The target was a YCII-related domain-containing protein from Jiangella asiatica, possibly a single domain of it: MTQYAVLIYEREAPGGTAPELPPEVIAAHEKLPERIVAAGGREVGGLALEPSSTATSIRGDLVTDGPFIETKEVLAGVFIIEARDLDHAIELARMTPIVDGGVEVRPLLGLDFQGLS

The starting binder was a nanobody of 126 residues: EVQLVESGGGLVQAGDSLRLSCTASGRLRIGASMAWFRQAPGKEREFVSVIISSGGKTDYADSVRGRFSISADSAKNTVYLQMNSLKPEDTAVYYCAVNNYLSRRLIVSEEYFSHWGQGTQVTVSS

The site on the target comprised a loop from A18 to P22, a helical stretch bearing P23, I26, A27, H29, E30, P33 and E34, the strand residues E43 and A48, and a further loop at E50 and P51. It was a surface of nonpolar side chains interspersed with glutamates. Every structure and every effect on binding described here was predicted by computation, and none was measured. Residues are numbered sequentially along each chain, not by an antibody scheme.

The first candidate carried L102->Y + Y112->H in the binder's CDR3, and predicted affinity fell relative to the starting design. One mutation replaced an aliphatic side chain with a larger phenol, and the other replaced a phenol with a smaller, more polar ring. Neither design could be placed reliably on the target, so no particular contact explained the loss.

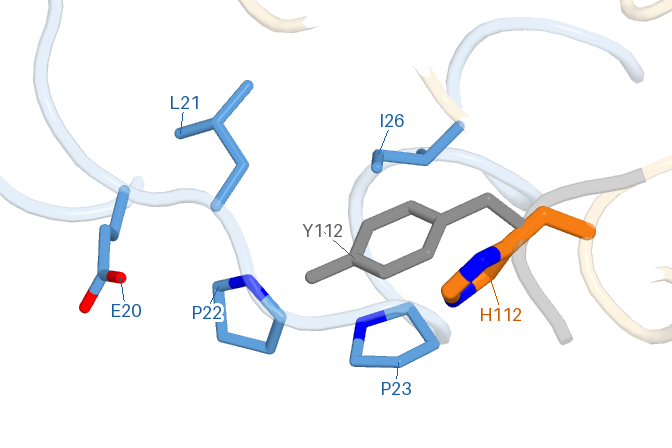
The binder mutation Y112->H, with the old side chain in gray, the new one in orange, and target residues including L21, P23 and I26 in blue. Each close-up shows one of several predicted models, with close polar atoms joined by dashes; a bond that most other predictions lack is treated as absent in the text.

With Y101->I + Y112->S, again made on the starting design, the predicted effect was negative. CDR3 gave up two aromatic rings, which offer broad surfaces for packing. That loss may have mattered, but the binding geometry remained uncertain and the two mutations could not be judged separately.

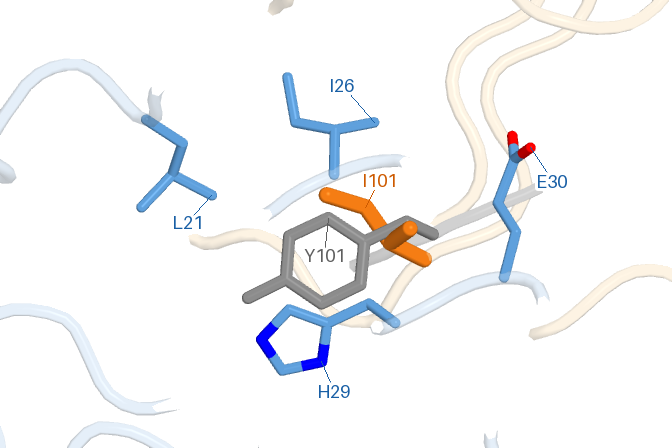
Y101->I in the binder, shown with target residues L21, I26, H29 and E30.

Predicted affinity also decreased for N99->H + L102->N. This candidate put an imidazole at CDR3 position 99 and exchanged leucine for a polar amide of similar size at 102. A loss of hydrophobic surface was a possible cause, though there was no dependable model of the complex to support it.

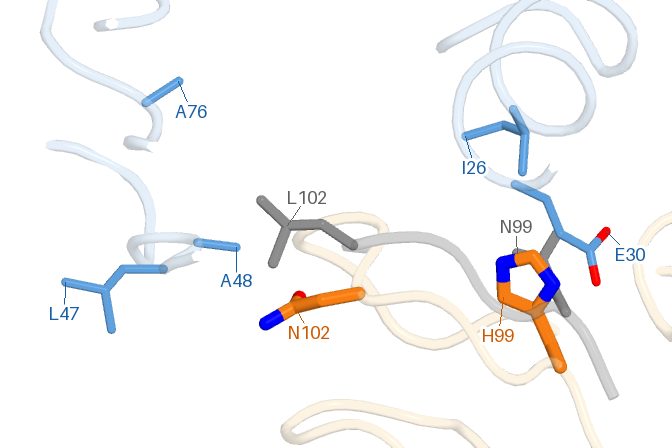
N99->H + L102->N, with the target's I26, E30, L47 and A48.

The CDR3 pair R104->Q + Y112->N lowered predicted affinity. Neutral amides took the place of a positive charge and an aromatic ring, and the binder still had no settled position. Every candidate that replaced Y112 had fared worse, which hinted at a role for the tyrosine, but each had carried another mutation too.

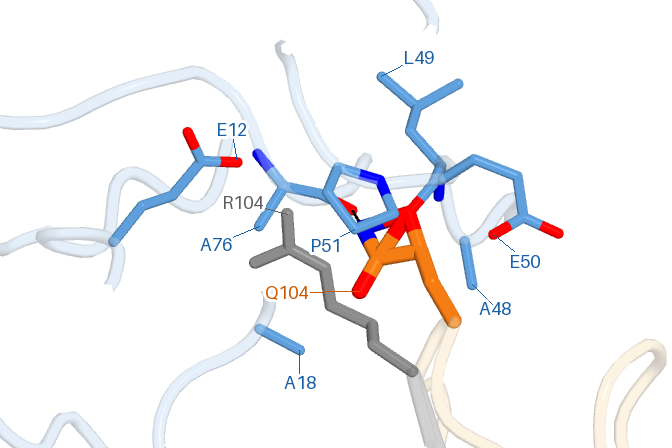
R104->Q, drawn with E12, A18, E50 and P51 of the target.

For Y101->K + L102->I, predicted affinity fell. A flexible cation replaced the ring at binder position 101, and the branch point at 102 moved closer to the backbone. Added positive charge might seem suited to an acidic site, yet it brought no benefit in this pairing, and no trustworthy contacts were available to say why.

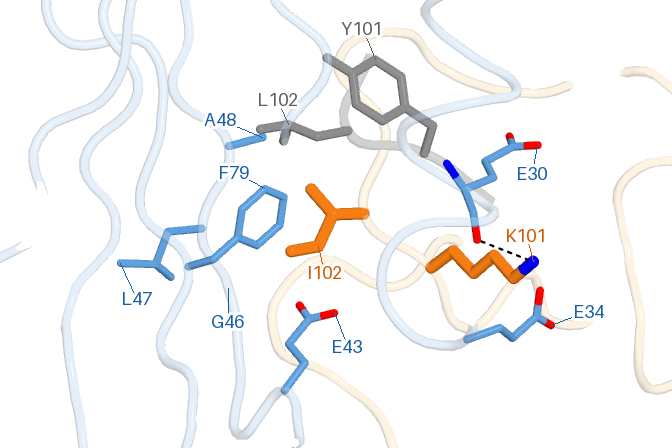
Y101->K + L102->I, with target residues including E30, E34, E43 and A48.

Combining R29->K in CDR1 with S114->Y in CDR3 left predicted affinity about the same. The first mutation conserved a positive charge, while the second added considerable bulk. The binder's placement was unresolved both before and after, and the starting design remained the running best.

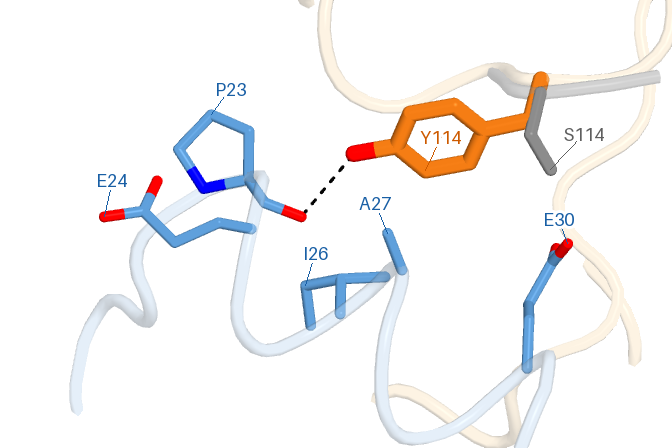
S114->Y, shown with the target's P23, I26, A27 and E30.

The single mutation R104->V had a negative predicted effect. A long, charged CDR3 side chain became short, branched and nonpolar. The loss could be assigned to this position, although its structural cause stayed open because neither design adopted a well-defined pose.

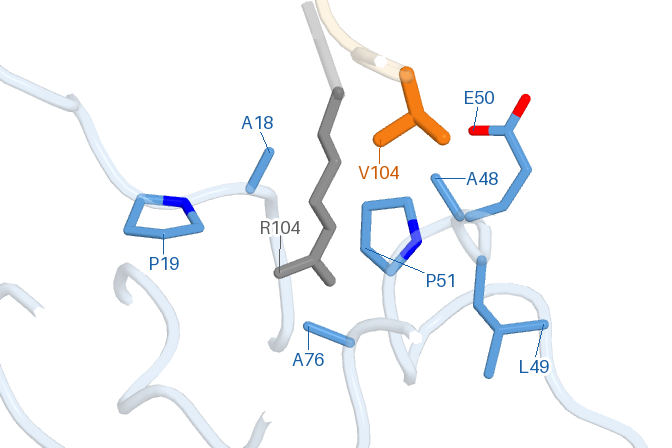
R104->V, with target residues including A18, P19, E50 and P51.

R104->S, at the same position, produced no clear change in predicted affinity. This candidate could be placed on the target, with the binder's S104 resting against target P51. Serine and valine both removed the charge, so their different outcomes suggested that a small polar side chain was easier to accommodate here than a branched nonpolar one. The starting design stayed the running best.

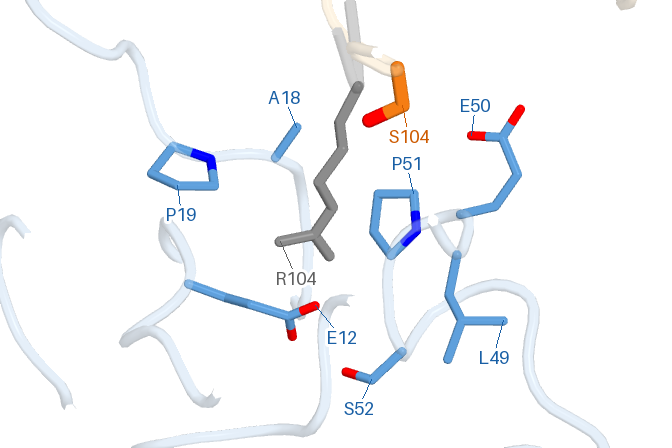
R104->S, drawn with the target's A18, E50, P51 and S52.

With I52->R in CDR2 and H115->Y in CDR3, predicted affinity rose. Where the starting design had lacked a defined pose, this candidate had one, in which the binder's Y115 grazed target E30, K31 and E34 and its R52 found no consistent partner. An extra cation may have complemented the acidic surface, but such sparse contacts explained little, and neither mutation could be credited alone. Both were carried forward in the new running best.

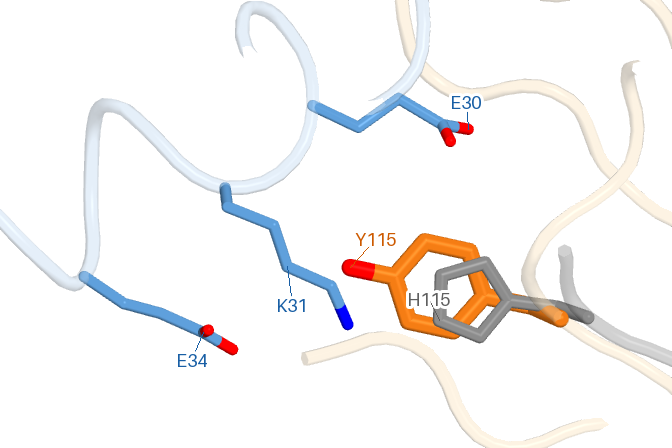
H115->Y, with E30, K31 and E34 of the target.

On that background, S114->Y decreased predicted affinity. The binder's S114 had formed a hydrogen bond with target E30, and with tyrosine in its place the complex could no longer be modelled with confidence. Both residues carry a hydroxyl, but tyrosine holds it much farther from the backbone, so the short reach of serine probably suited this glutamate better.

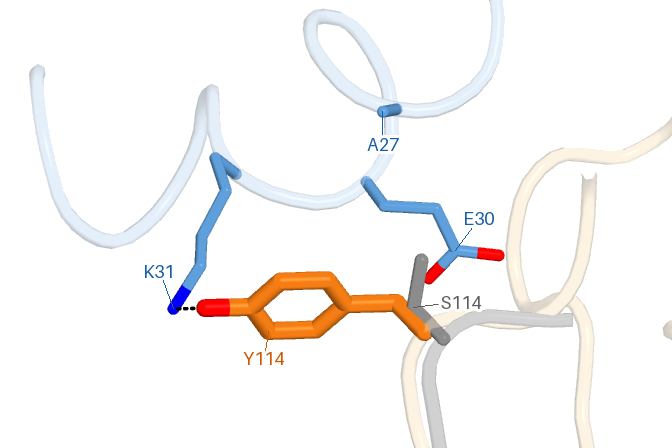
S114->Y, shown with target residues A27, E30 and K31.

The next candidate added R104->S + I107->Y to the running best, and predicted affinity increased greatly. The binder's R104 had made salt bridges with target E10 and E12 and lain against A18 and E50, whereas S104 rested on P51. Farther along CDR3, I107 had made no lasting contact, but Y107 formed a hydrogen bond to the backbone of target L21 and packed against I26, a double role that suits a ring tipped with a hydroxyl. Elsewhere, the binder's R52 gained a salt bridge with target E50, and its Y101 came against target L21.

One reading was that removing the long arginine opened target E50 to R52, while the new tyrosine secured the junction of loop and helix. R104->S had been neutral alone, but on a different background, so the gain belonged to the pair. Both mutations entered the running best.

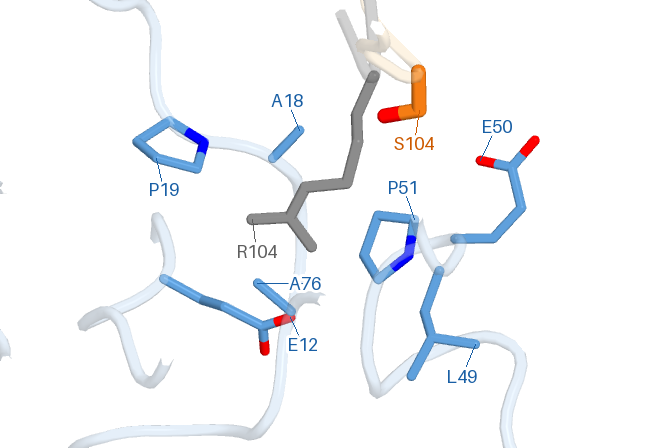
R104->S, with target residues including E12, A18, E50 and P51.

Reverting one position with Y115->H made predicted affinity fall. The binder's Y115 had only brushed target E30, and histidine kept no regular contact at all. This comparison isolated a benefit of the tyrosine, which was retained, although so light a contact hardly accounted for it.

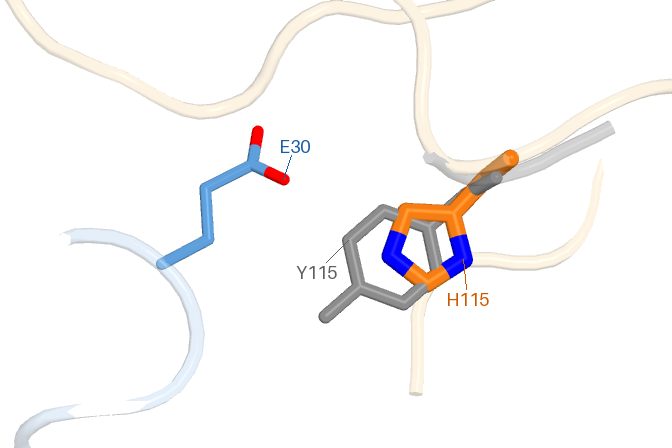
Y115->H, drawn with the target's E30.

The predicted effect of N100->K + E111->Y was negative. At binder position 100, lysine kept the backbone hydrogen bond and the packing that asparagine had made with target E30, but gained no salt bridge. At 111, tyrosine lay against target P23 as glutamate had. With the partners unchanged, the contacts did not explain the decline.

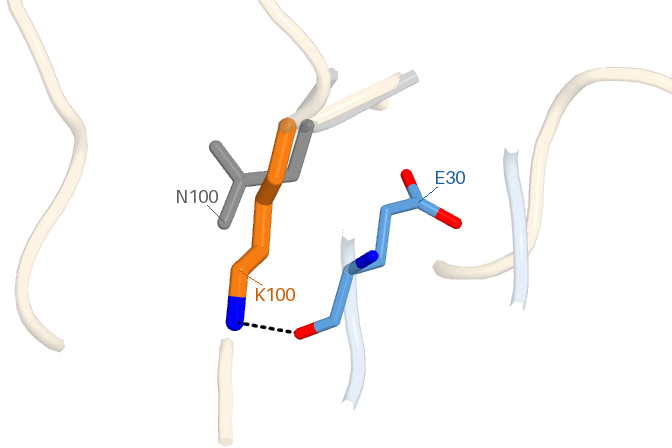
N100->K in the binder, alongside target E30.

Predicted affinity decreased with N100->F + Y101->M. The binder's F100 still lay against target E30 and preserved the hydrogen bond, as might be expected of a bond made through the backbone. Its M101 met the same target residues as the tyrosine, namely L21, I26 and H29. A flexible methionine may have fitted that patch less well than a flat ring, or phenylalanine may have been a poor neighbour for a carboxylate, but the candidate could not distinguish these possibilities.

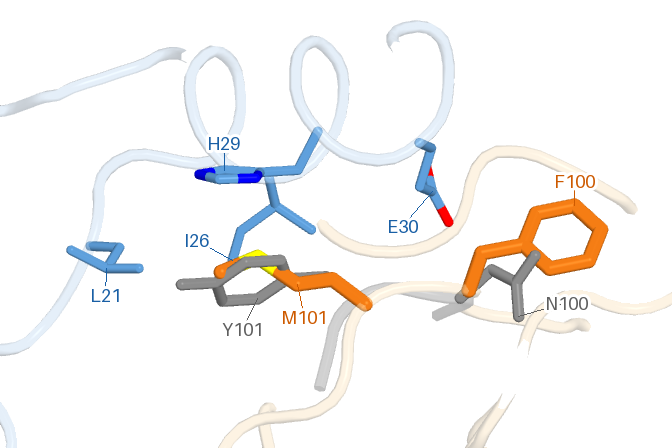
N100->F + Y101->M, with L21, I26, H29 and E30 of the target.

When R105->M + E111->V was introduced, predicted affinity fell. The binder's R105 had formed a hydrogen bond to the backbone of target A18 while lying along E20. Methionine, whose side chain has no donor, kept only the packing, and V111 preserved the contact with target P23. The lost bond and the loss of positive charge beside E20 were plausible causes, though a cost at position 111 could not be excluded.

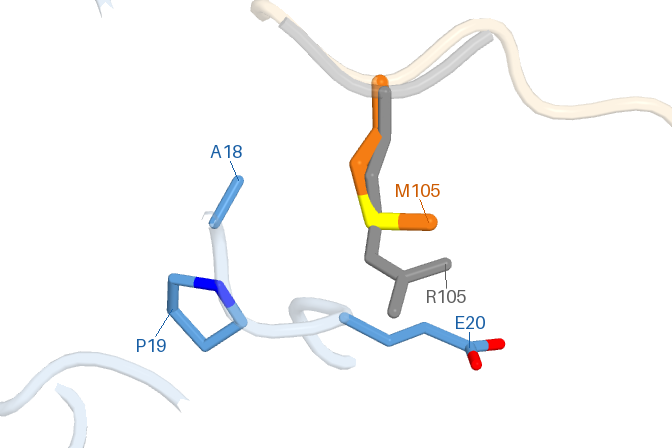
R105->M, shown with the target loop residues A18, P19 and E20.

N99->L, made alone, raised predicted affinity. The binder's asparagine had only skimmed target I26 and E30, whereas leucine packed against I26. Pairing two aliphatic side chains probably suited this part of the helix better than placing an amide there. The interface also adjusted elsewhere: the binder's S104 gained a hydrogen bond to target E50, and its Y101 lost contact with target L21. The mutation was kept.

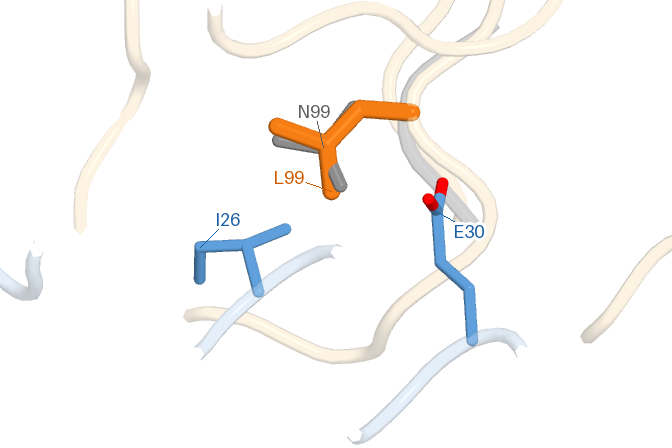
N99->L, with the target's I26 and E30.

That candidate was the best overall. It carried I52->R + N99->L + R104->S + I107->Y + H115->Y, and its predicted affinity was far above that of the starting design, although its interface was modelled with only moderate confidence.

Its sequence was: EVQLVESGGGLVQAGDSLRLSCTASGRLRIGASMAWFRQAPGKEREFVSVIRSSGGKTDYADSVRGRFSISADSAKNTVYLQMNSLKPEDTAVYYCAVLNYLSSRLYVSEEYFSYWGQGTQVTVSS

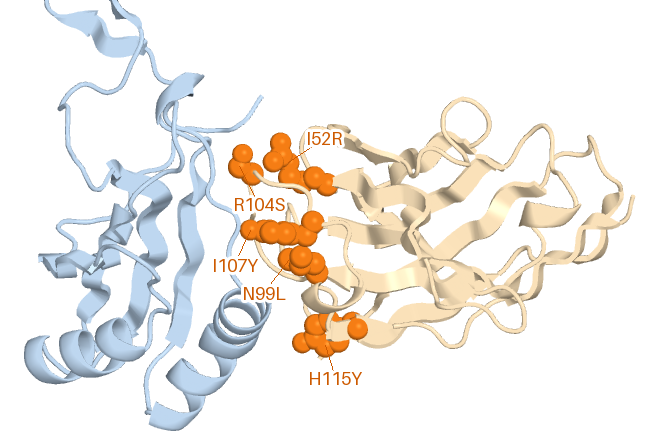
The whole final complex, with the target in pale blue, the binder in pale orange, and the side chains that differ from the start as orange spheres.

The predictions favored a binder whose CDR3 covered the target's I26 and its surroundings with nonpolar and aromatic side chains. Leucine at 99 and tyrosines at 101, 107 and 112 all converged on that isoleucine, and the last two also formed hydrogen bonds to the backbone of target L21. The binder's L102 lay on target A48, its E111 on P23 and its R27 on P33. Among these packing residues only L99 was supported by a single mutation. Tyrosine was also preferred to histidine at 115, despite its marginal contact.

Around that centre, the favored design met the target's glutamates with arginines and small polar residues. The binder's R52 and R29 paired with target E50 and E43 respectively, and its R105 reached the backbone of target A18. Serines at 104 and 114 formed hydrogen bonds with target E50 and E30, and N100 held E30 through a backbone bond. The predictions argued against valine at 104 and against tyrosine at 114 once the serine there engaged the target. Less directly, since the evidence came from paired mutations, they discouraged replacing the binder's N100, Y101, L102, R105, E111 or Y112. They also gave no support to adding positive charge indiscriminately: on this acidic site, a large predicted gain came from a candidate that surrendered the salt bridges of R104.